# Tuning a minibinder against a DUF2199 protein

The surface covered by this binder centered on a group of β-strands in a DUF2199 domain-containing protein from Thermomonosporaceae. Methionine, valine and tyrosine side chains on the strands and nearby loops formed a hydrophobic patch, bordered by acidic and polar residues. The starting design, a minibinder of 69 residues, lay across it with helices 1 and 3.

Target sequence: MSPKCEQCDGPLVPVQAGMPIDDTPYRRHERREIYYTGGCMGGPAPWWCWSCERFADPEPRPSPSMTVEGYQLSLLNDMRGVSPSLPELPAPYTDPPEALVEEAVEWRSPDMLKIKDMAVILGEPVSGGPSRHRFALPLWPDFWLEHESMDTEVGDYVVGKRFVRRSGEPMRSVDDMRPWSVLRLEAEAFFGWEPTRLPNAYYHVVPFEIGGRPMEAYFVHDLLMQVSERSESQGPSRNGPGL

Starting binder: MIIDIGGPTNFFGVLNIVEELVSDPSISREEIRSQVEKMLDFIAKYRENPEKFAIIVLKYLDRLLKKRN

Modelled complex:
């Protein structure tokens, strides 16, 4: 399952960034099961070779053992990592089996992946327009996970990823601002927010108000992940790459 | 132990940095390309398949620059 170091042919372990939810990342690092960097910044590459003590980014390869459930957990962990409070994962992932956690930690969600590789794991996509490929994920039945591809001389690669509405009602009231139920563009239309100049950013943290109370909305891949109250007056919107 | 963070750890992080550079009207097209090429040269030290990576990133940059007018 894990890629191999091209220098020593030994196994690589995943590099893990982000705020920990408990001491598990530290223990796995001590056992050499991962390389934990902590904080908001990652290392220069997604894999680490303990034998060579170096980062590595080997050519990605499809894994026949990767599951939709492992992908969804990996995606959820990546998404919640932008929030310092690390929101709880939705059911059924509130208490996932250890084997699934291990799969999700080792899964490197779609770095330099082709649409064909995604289709092996997620099934055949539906077209969302030119170069746009929509995948259904059981955890989010009201949404498509839409990938944008770009044809290059070395292949047709995924260059963008976002949730788009598949079914259900768009925002009708402030009470609809619930995790996993609202898209950034839907909230923008409802609240009259200014469009971001970085629409393809991995995440957006948007300050807003409910009844004069300062709030923040966390969108990752355009899907609302968290709403929290701030103790300070509103600042500018924030966005950027992942952990 | 201390890792030089001259660039992000994954592909989408690099694409977001390119987008940020293109969105800044104070940076000329020539300066944007120069900075992206320097970032790619730095990343190449740590990455497998750096030529493939650079081809994709530079094509993404070209696509964004065409949209900038």

All structures and outcomes here were computed rather than measured, with each effect judged by comparing predicted interfaces. Every mutant was made from the best binder so far, called the reference, and compared with it.

## Helix 3 and the loop before it

The first mutation, N49D, increased predicted affinity. In the loop leading into helix 3, the binder's N49 had rested against target E59, whereas the aspartate only grazed target M112. The binder shifted, and its N16 left target A201. A new negative charge may have favored a position away from the target glutamate, though the contacts do not clearly explain the gain. This mutant became the reference.

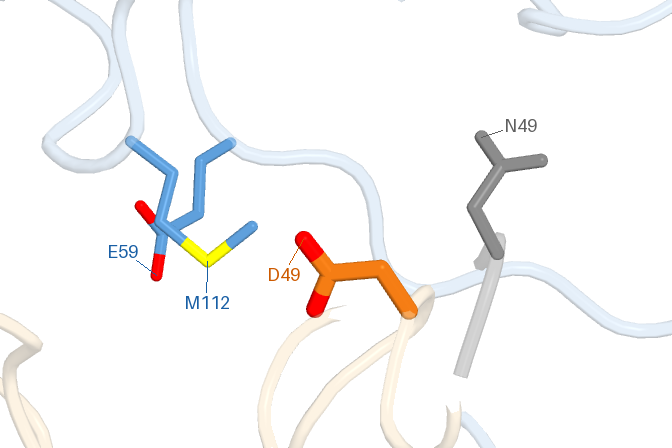
N49D near target E59 and M112, with the old side chain in gray, the new one in orange and target residues in blue. The close-ups each come from a single predicted structure, whose polar contacts are dashed; the text follows the consensus of the predictions, so the two can differ.

K59M, in helix 3, ranked far worse. The lysine had lain against target M150 and T152, and with methionine the binder could no longer be placed with confidence. Methionine offers a similarly long chain without the charge, so the amino group may have mattered beside this acidic stretch of the target.

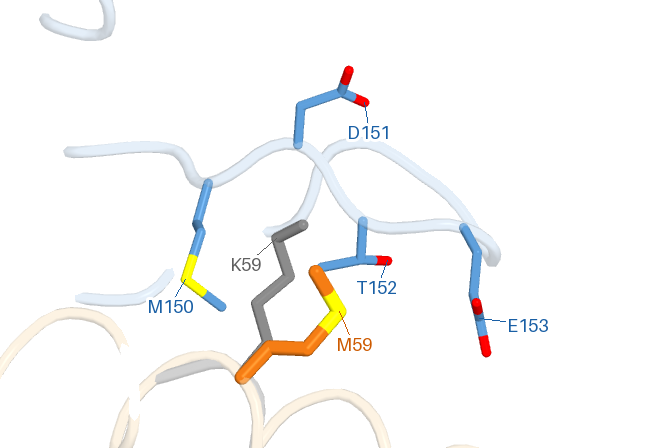
K59M, laid onto the earlier design's pose, with target M150, D151, T152 and E153.

One helical turn along, R63I sharply decreased predicted affinity. The arginine had done two jobs, forming a salt bridge with target E148 and leaning on target M150. The isoleucine mutant had no reliable pose. A short, branched hydrocarbon cannot pair with a glutamate, which plausibly accounts for the loss.

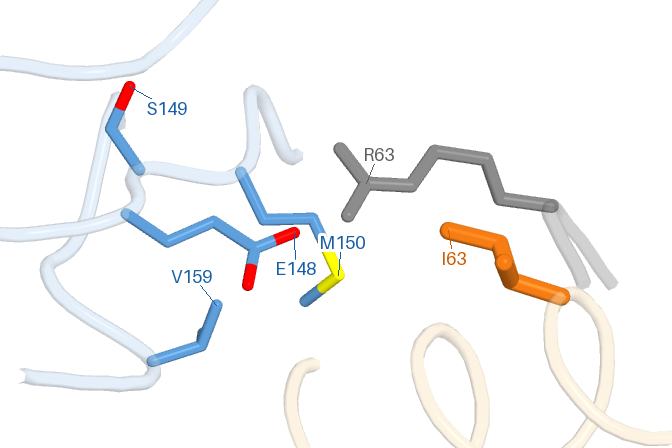
R63I with target E148, S149, M150 and V159.

## Helix 1 and the binder's loops

With E19L, the modelled interface deteriorated. This helix 1 glutamate had both touched target N200 and hydrogen-bonded to it. Leucine stayed against the asparagine in a shifted pose, but its side chain could not form the bond. The result suggests that this polar edge of the site prefers a polar partner.

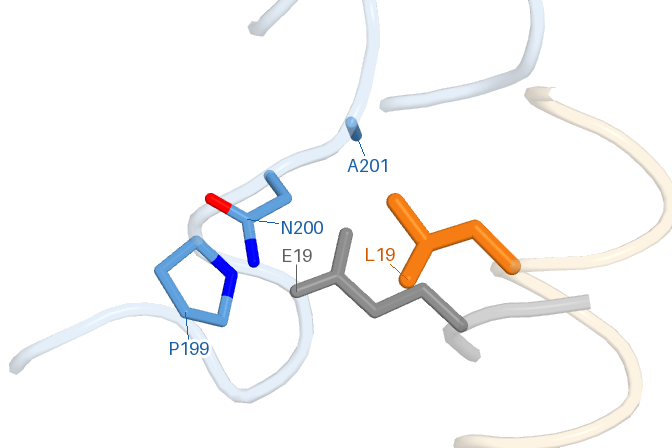
E19L beside target P199, N200 and A201.

G13T, also in helix 1, left predicted affinity essentially unchanged. The glycine had scarcely reached target P241 and G242, while threonine settled against both and hydrogen-bonded to the backbone of the latter. The pose moved, and binder F12 picked up target K161. Extra contacts thus brought no evident benefit, and the mutation was not kept.

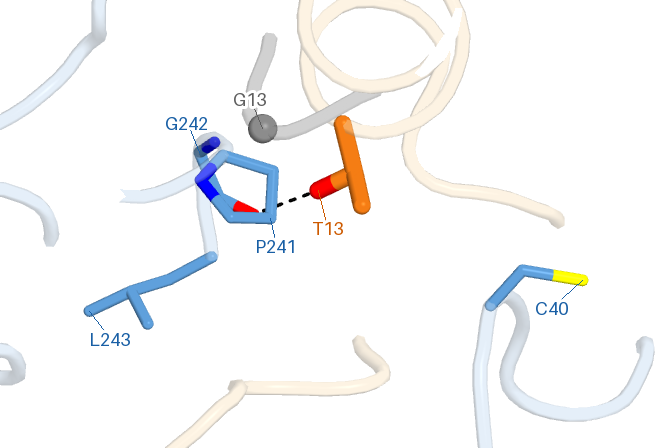
G13T with target C40, P241, G242 and L243.

The paired loop mutations P8I and R47P came out behind in the prediction. Binder position 8 had no consistent target contact before or after, while proline at 47 gave up the arginine's salt bridge to target D111. In the altered pose, binder F12, N16 and Y46 gained contacts with target K161, A201 and M41, respectively. The lost charge pair is a plausible cause, but removing one proline and adding another also changes loop flexibility, and neither mutation was tested alone.

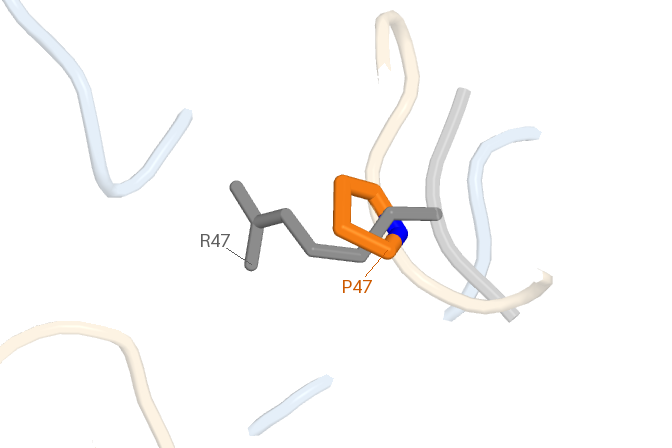
R47P, with the old binder laid onto the new pose and no target residue near enough to draw.

## The hydrophobic patch and its surroundings

I56V improved the modelled interface. From helix 3, isoleucine had contacted target M112, V154 and Y157. Valine, one carbon smaller, kept target M112 and Y157 and exchanged V154 for T152. It probably fitted the available space more comfortably while remaining branched and hydrophobic. I56V joined N49D in the reference.

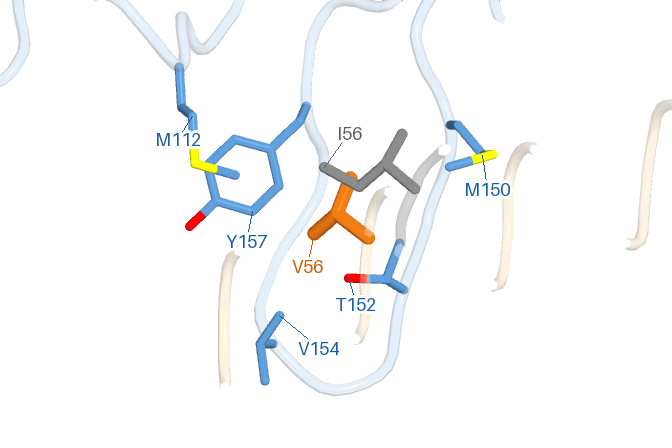
I56V among target M112, M150, T152, V154 and Y157.

Predicted affinity fell steeply with I27L. Neither side chain at this loop position made steady contact with the target, yet the pose changed and binder K52 came against target Y157. The contacts do not explain the drop. An effect on the binder's own packing is one possibility.

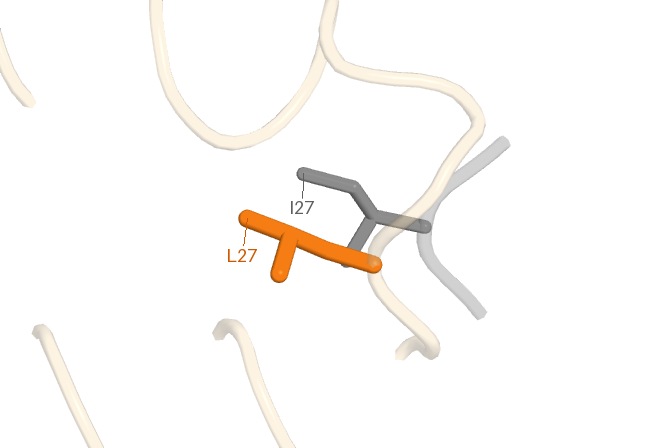
I27L, with no target residue close enough to be shown.

E20M, in helix 1, ranked worse than the reference. The glutamate had rested on target L198. Methionine would seem a natural partner for a leucine, but the binder moved and the new side chain found no lasting contact. The reference stayed as it was.

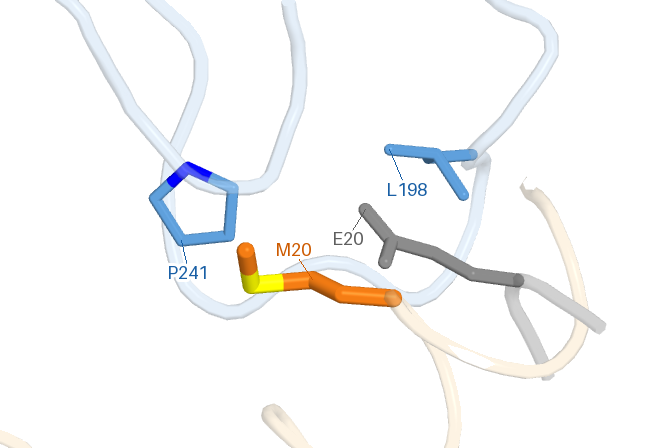
E20M with target L198 and P241.

Combining E20M with E48S increased predicted affinity. The pose shifted, and this time the methionine did lie against target L198. The binder's loop residue E48 had only brushed target F55, and serine had no stable contact. Since E20M alone had ranked worse against the same reference, E48S made the difference in that background, perhaps by removing a negative charge near acidic target residues. Its effect without E20M was untested. Both mutations were carried forward.

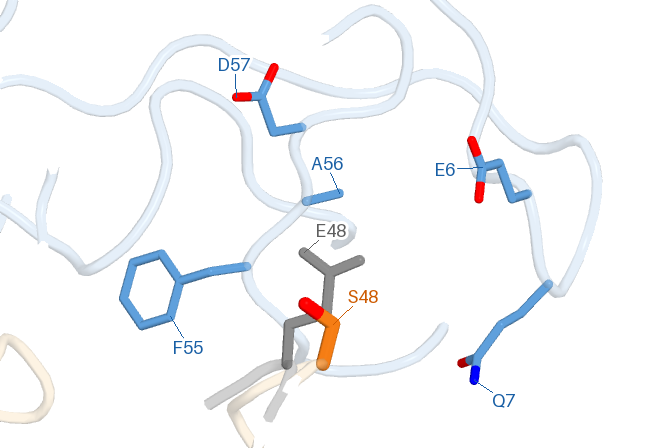
E48S with target E6, Q7, F55, A56 and D57.

F11A together with D49T was expected to hurt badly. In helix 1, F11 had covered target D111 and M112 and hydrogen-bonded to the former through its backbone. Alanine retained only target M112, while threonine at 49 lost the aspartate's faint touch on that residue. The binder repositioned, gaining contacts through F12 but losing others, including a backbone hydrogen bond between its Y46 and target F55. Removing the aromatic ring may have been costly, although the loss of the previously favored aspartate could also have contributed.

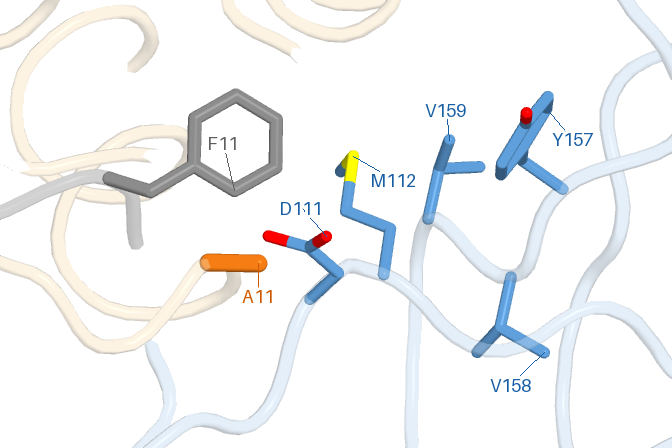
F11A with target D111, M112, Y157, V158 and V159.

The mutant carrying N10M and K59H came out far behind in the prediction. The loop asparagine had hydrogen-bonded to the backbone of target G42, whereas methionine merely skimmed target D111. Histidine preserved the lysine's contacts with target M150 and T152 and added a hydrogen bond to target E153. However, the pose changed, and binder Y46 and R47 lost their backbone bonds to target F55 and R54. Histidine is mostly uncharged, so the outcome fits a preference for charge at 59, without isolating it.

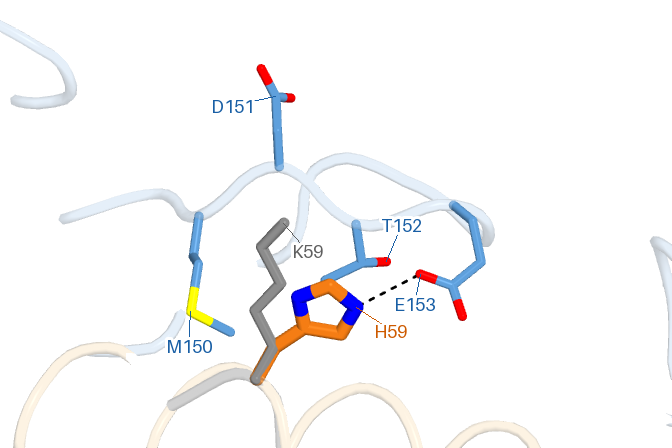
K59H with target M150, D151, T152 and E153, the old binder laid onto the new pose.

## Around the rim of the site

S23A caused a large decrease in predicted affinity. The helix 1 serine had sat against target R197, and alanine met target L198 instead. As the binder moved, its E19 lost contact with target L198 and its bond to the backbone of target N200, while its F11 no longer lay against target D111. The small hydroxyl group may have helped to position the whole helix.

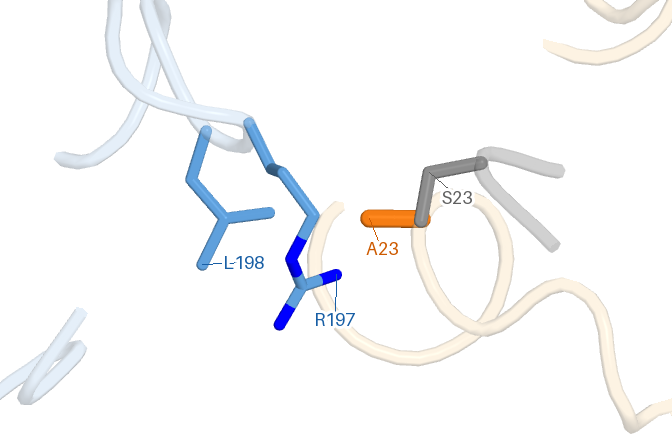
S23A beside target R197 and L198.

The modelled interface deteriorated severely with K52Y. This helix 3 lysine had lain alongside target V154, and the tyrosine mutant yielded no trustworthy placement from which to read new contacts. A rigid ring may have been harder to accommodate than a flexible chain, or the positive charge may have suited the acidic surroundings.

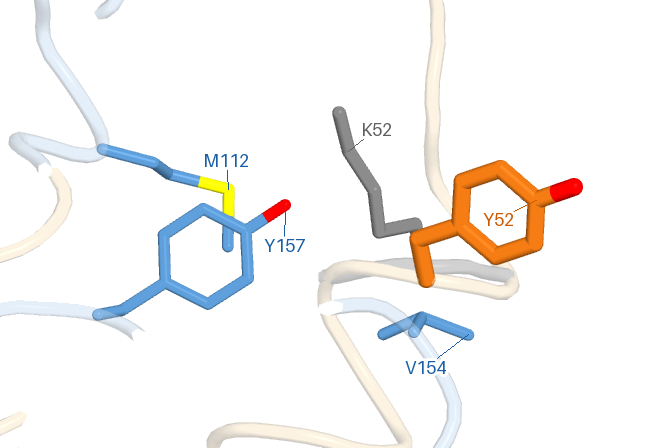
K52Y, laid onto the earlier design's pose, with target M112, V154 and Y157.

Near the binder's N-terminus, I3L ranked worse. Isoleucine had touched target Y35, but leucine held no steady contact. In the shifted pose, binder Y46 and R47 lost their backbone bonds to the target, and R47 also left target P44. The two isomers differ only in where they branch, so shape probably mattered more than hydrophobicity here.

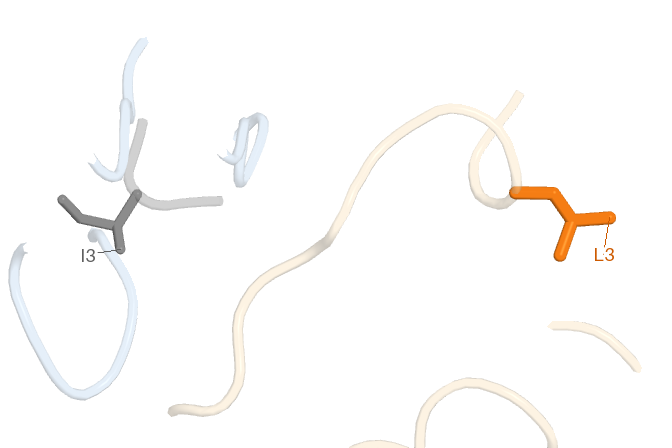
I3L, with the old binder laid onto the new pose and no target residue within drawing range.

Making N10L and Y46F together decreased predicted affinity. Leucine traded the asparagine's bond to the backbone of target G42 for contact with target M41. In helix 2, Y46 had nestled against target W48 and F55 and paired with the latter backbone to backbone. Phenylalanine touched target T37 and F55 without that bond. Binder P8 and T9 gained contacts as the pose moved, but R47 let go of target P44 and R54. Both mutations removed a polar group, and either could have been responsible.

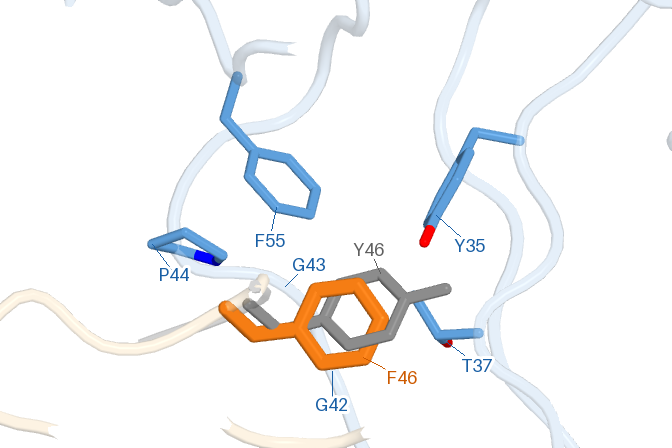
Y46F with target Y35, T37, G42, G43, P44 and F55, the old binder laid onto the new pose.

## The nonpolar contacts of helix 1

L15M fell far behind the reference in the prediction. Both side chains reached target V159, but the binder shifted. Its N16 left target P241, and its E19 lost target L198 and the bond to the backbone of target N200, while its K52 gained target M112. Branched leucine may have seated the helix more precisely than flexible methionine could.

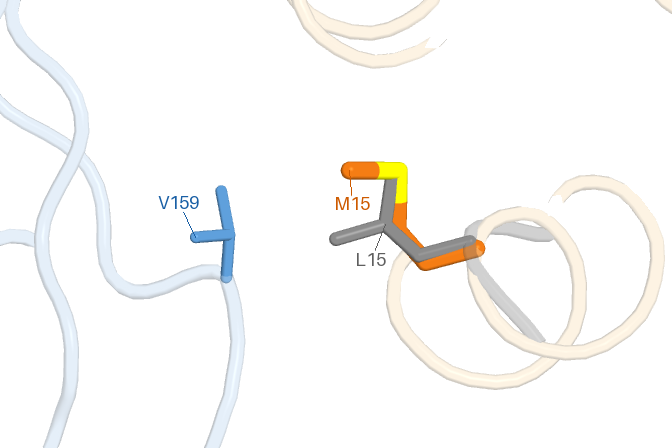
L15M next to target V159.

M20F was expected to hurt binding. Phenylalanine kept the methionine's contact with target L198, but in the new pose binder E19 lost that same leucine. Binder Y46 also lost its backbone bond to target F55, and R47 parted from target P44. The bulkier ring may have been accommodated only by displacing the binder.

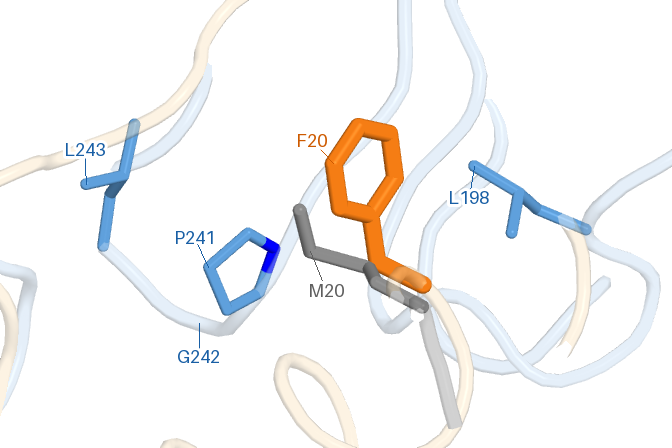
M20F with target L198, P241, G242 and L243.

## The interface as a whole

The best design was the reference established by E20M and E48S, which also carried N49D and I56V. It ranked far better than the starting binder, and its interface was predicted with confidence.

Final binder: MIIDIGGPTNFFGVLNIVEMLVSDPSISREEIRSQVEKMLDFIAKYRSDPEKFAIVVLKYLDRLLKKRN

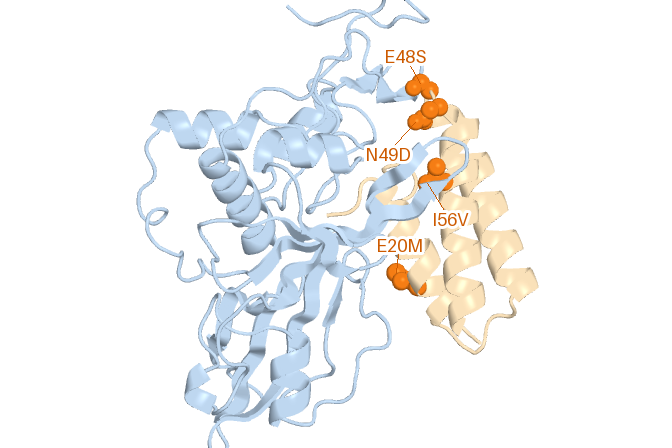
The whole final complex, with the target in pale blue, the binder in pale orange and the side chains that differ from the start as orange spheres.

The predictions favor a closely fitted hydrophobic center. Binder F11, F12, L15, F53, V56 and Y60 covered the patch formed by target M112, M150 and Y157 through V159. Valine was preferred to isoleucine at binder position 56, and leucine to methionine at 15.

Around that center, they favor long, positively charged side chains on helix 3: K52, K59 and R63, the last paired with target E148. Helix 1 did best with E19 hydrogen-bonded to target N200 and S23 beside target R197. Methionine at binder position 20 was favored only alongside serine at 48, and aspartate was preferred to asparagine at 49. At the rim, the best model had binder I3 on target Y35, N10 bonded to target G42, R47 paired with target D111, and backbone bonds from binder residues 45 to 47 to target R54 and F55.

The predictions argue against replacing the charged and hydrogen-bonding contacts with hydrophobic ones, and against the aromatic rings tried at binder positions 20 and 52. They also give reason to check the whole interface after any conservative mutation, since even I27L, with no steady target contact, moved the binder and greatly lowered predicted affinity.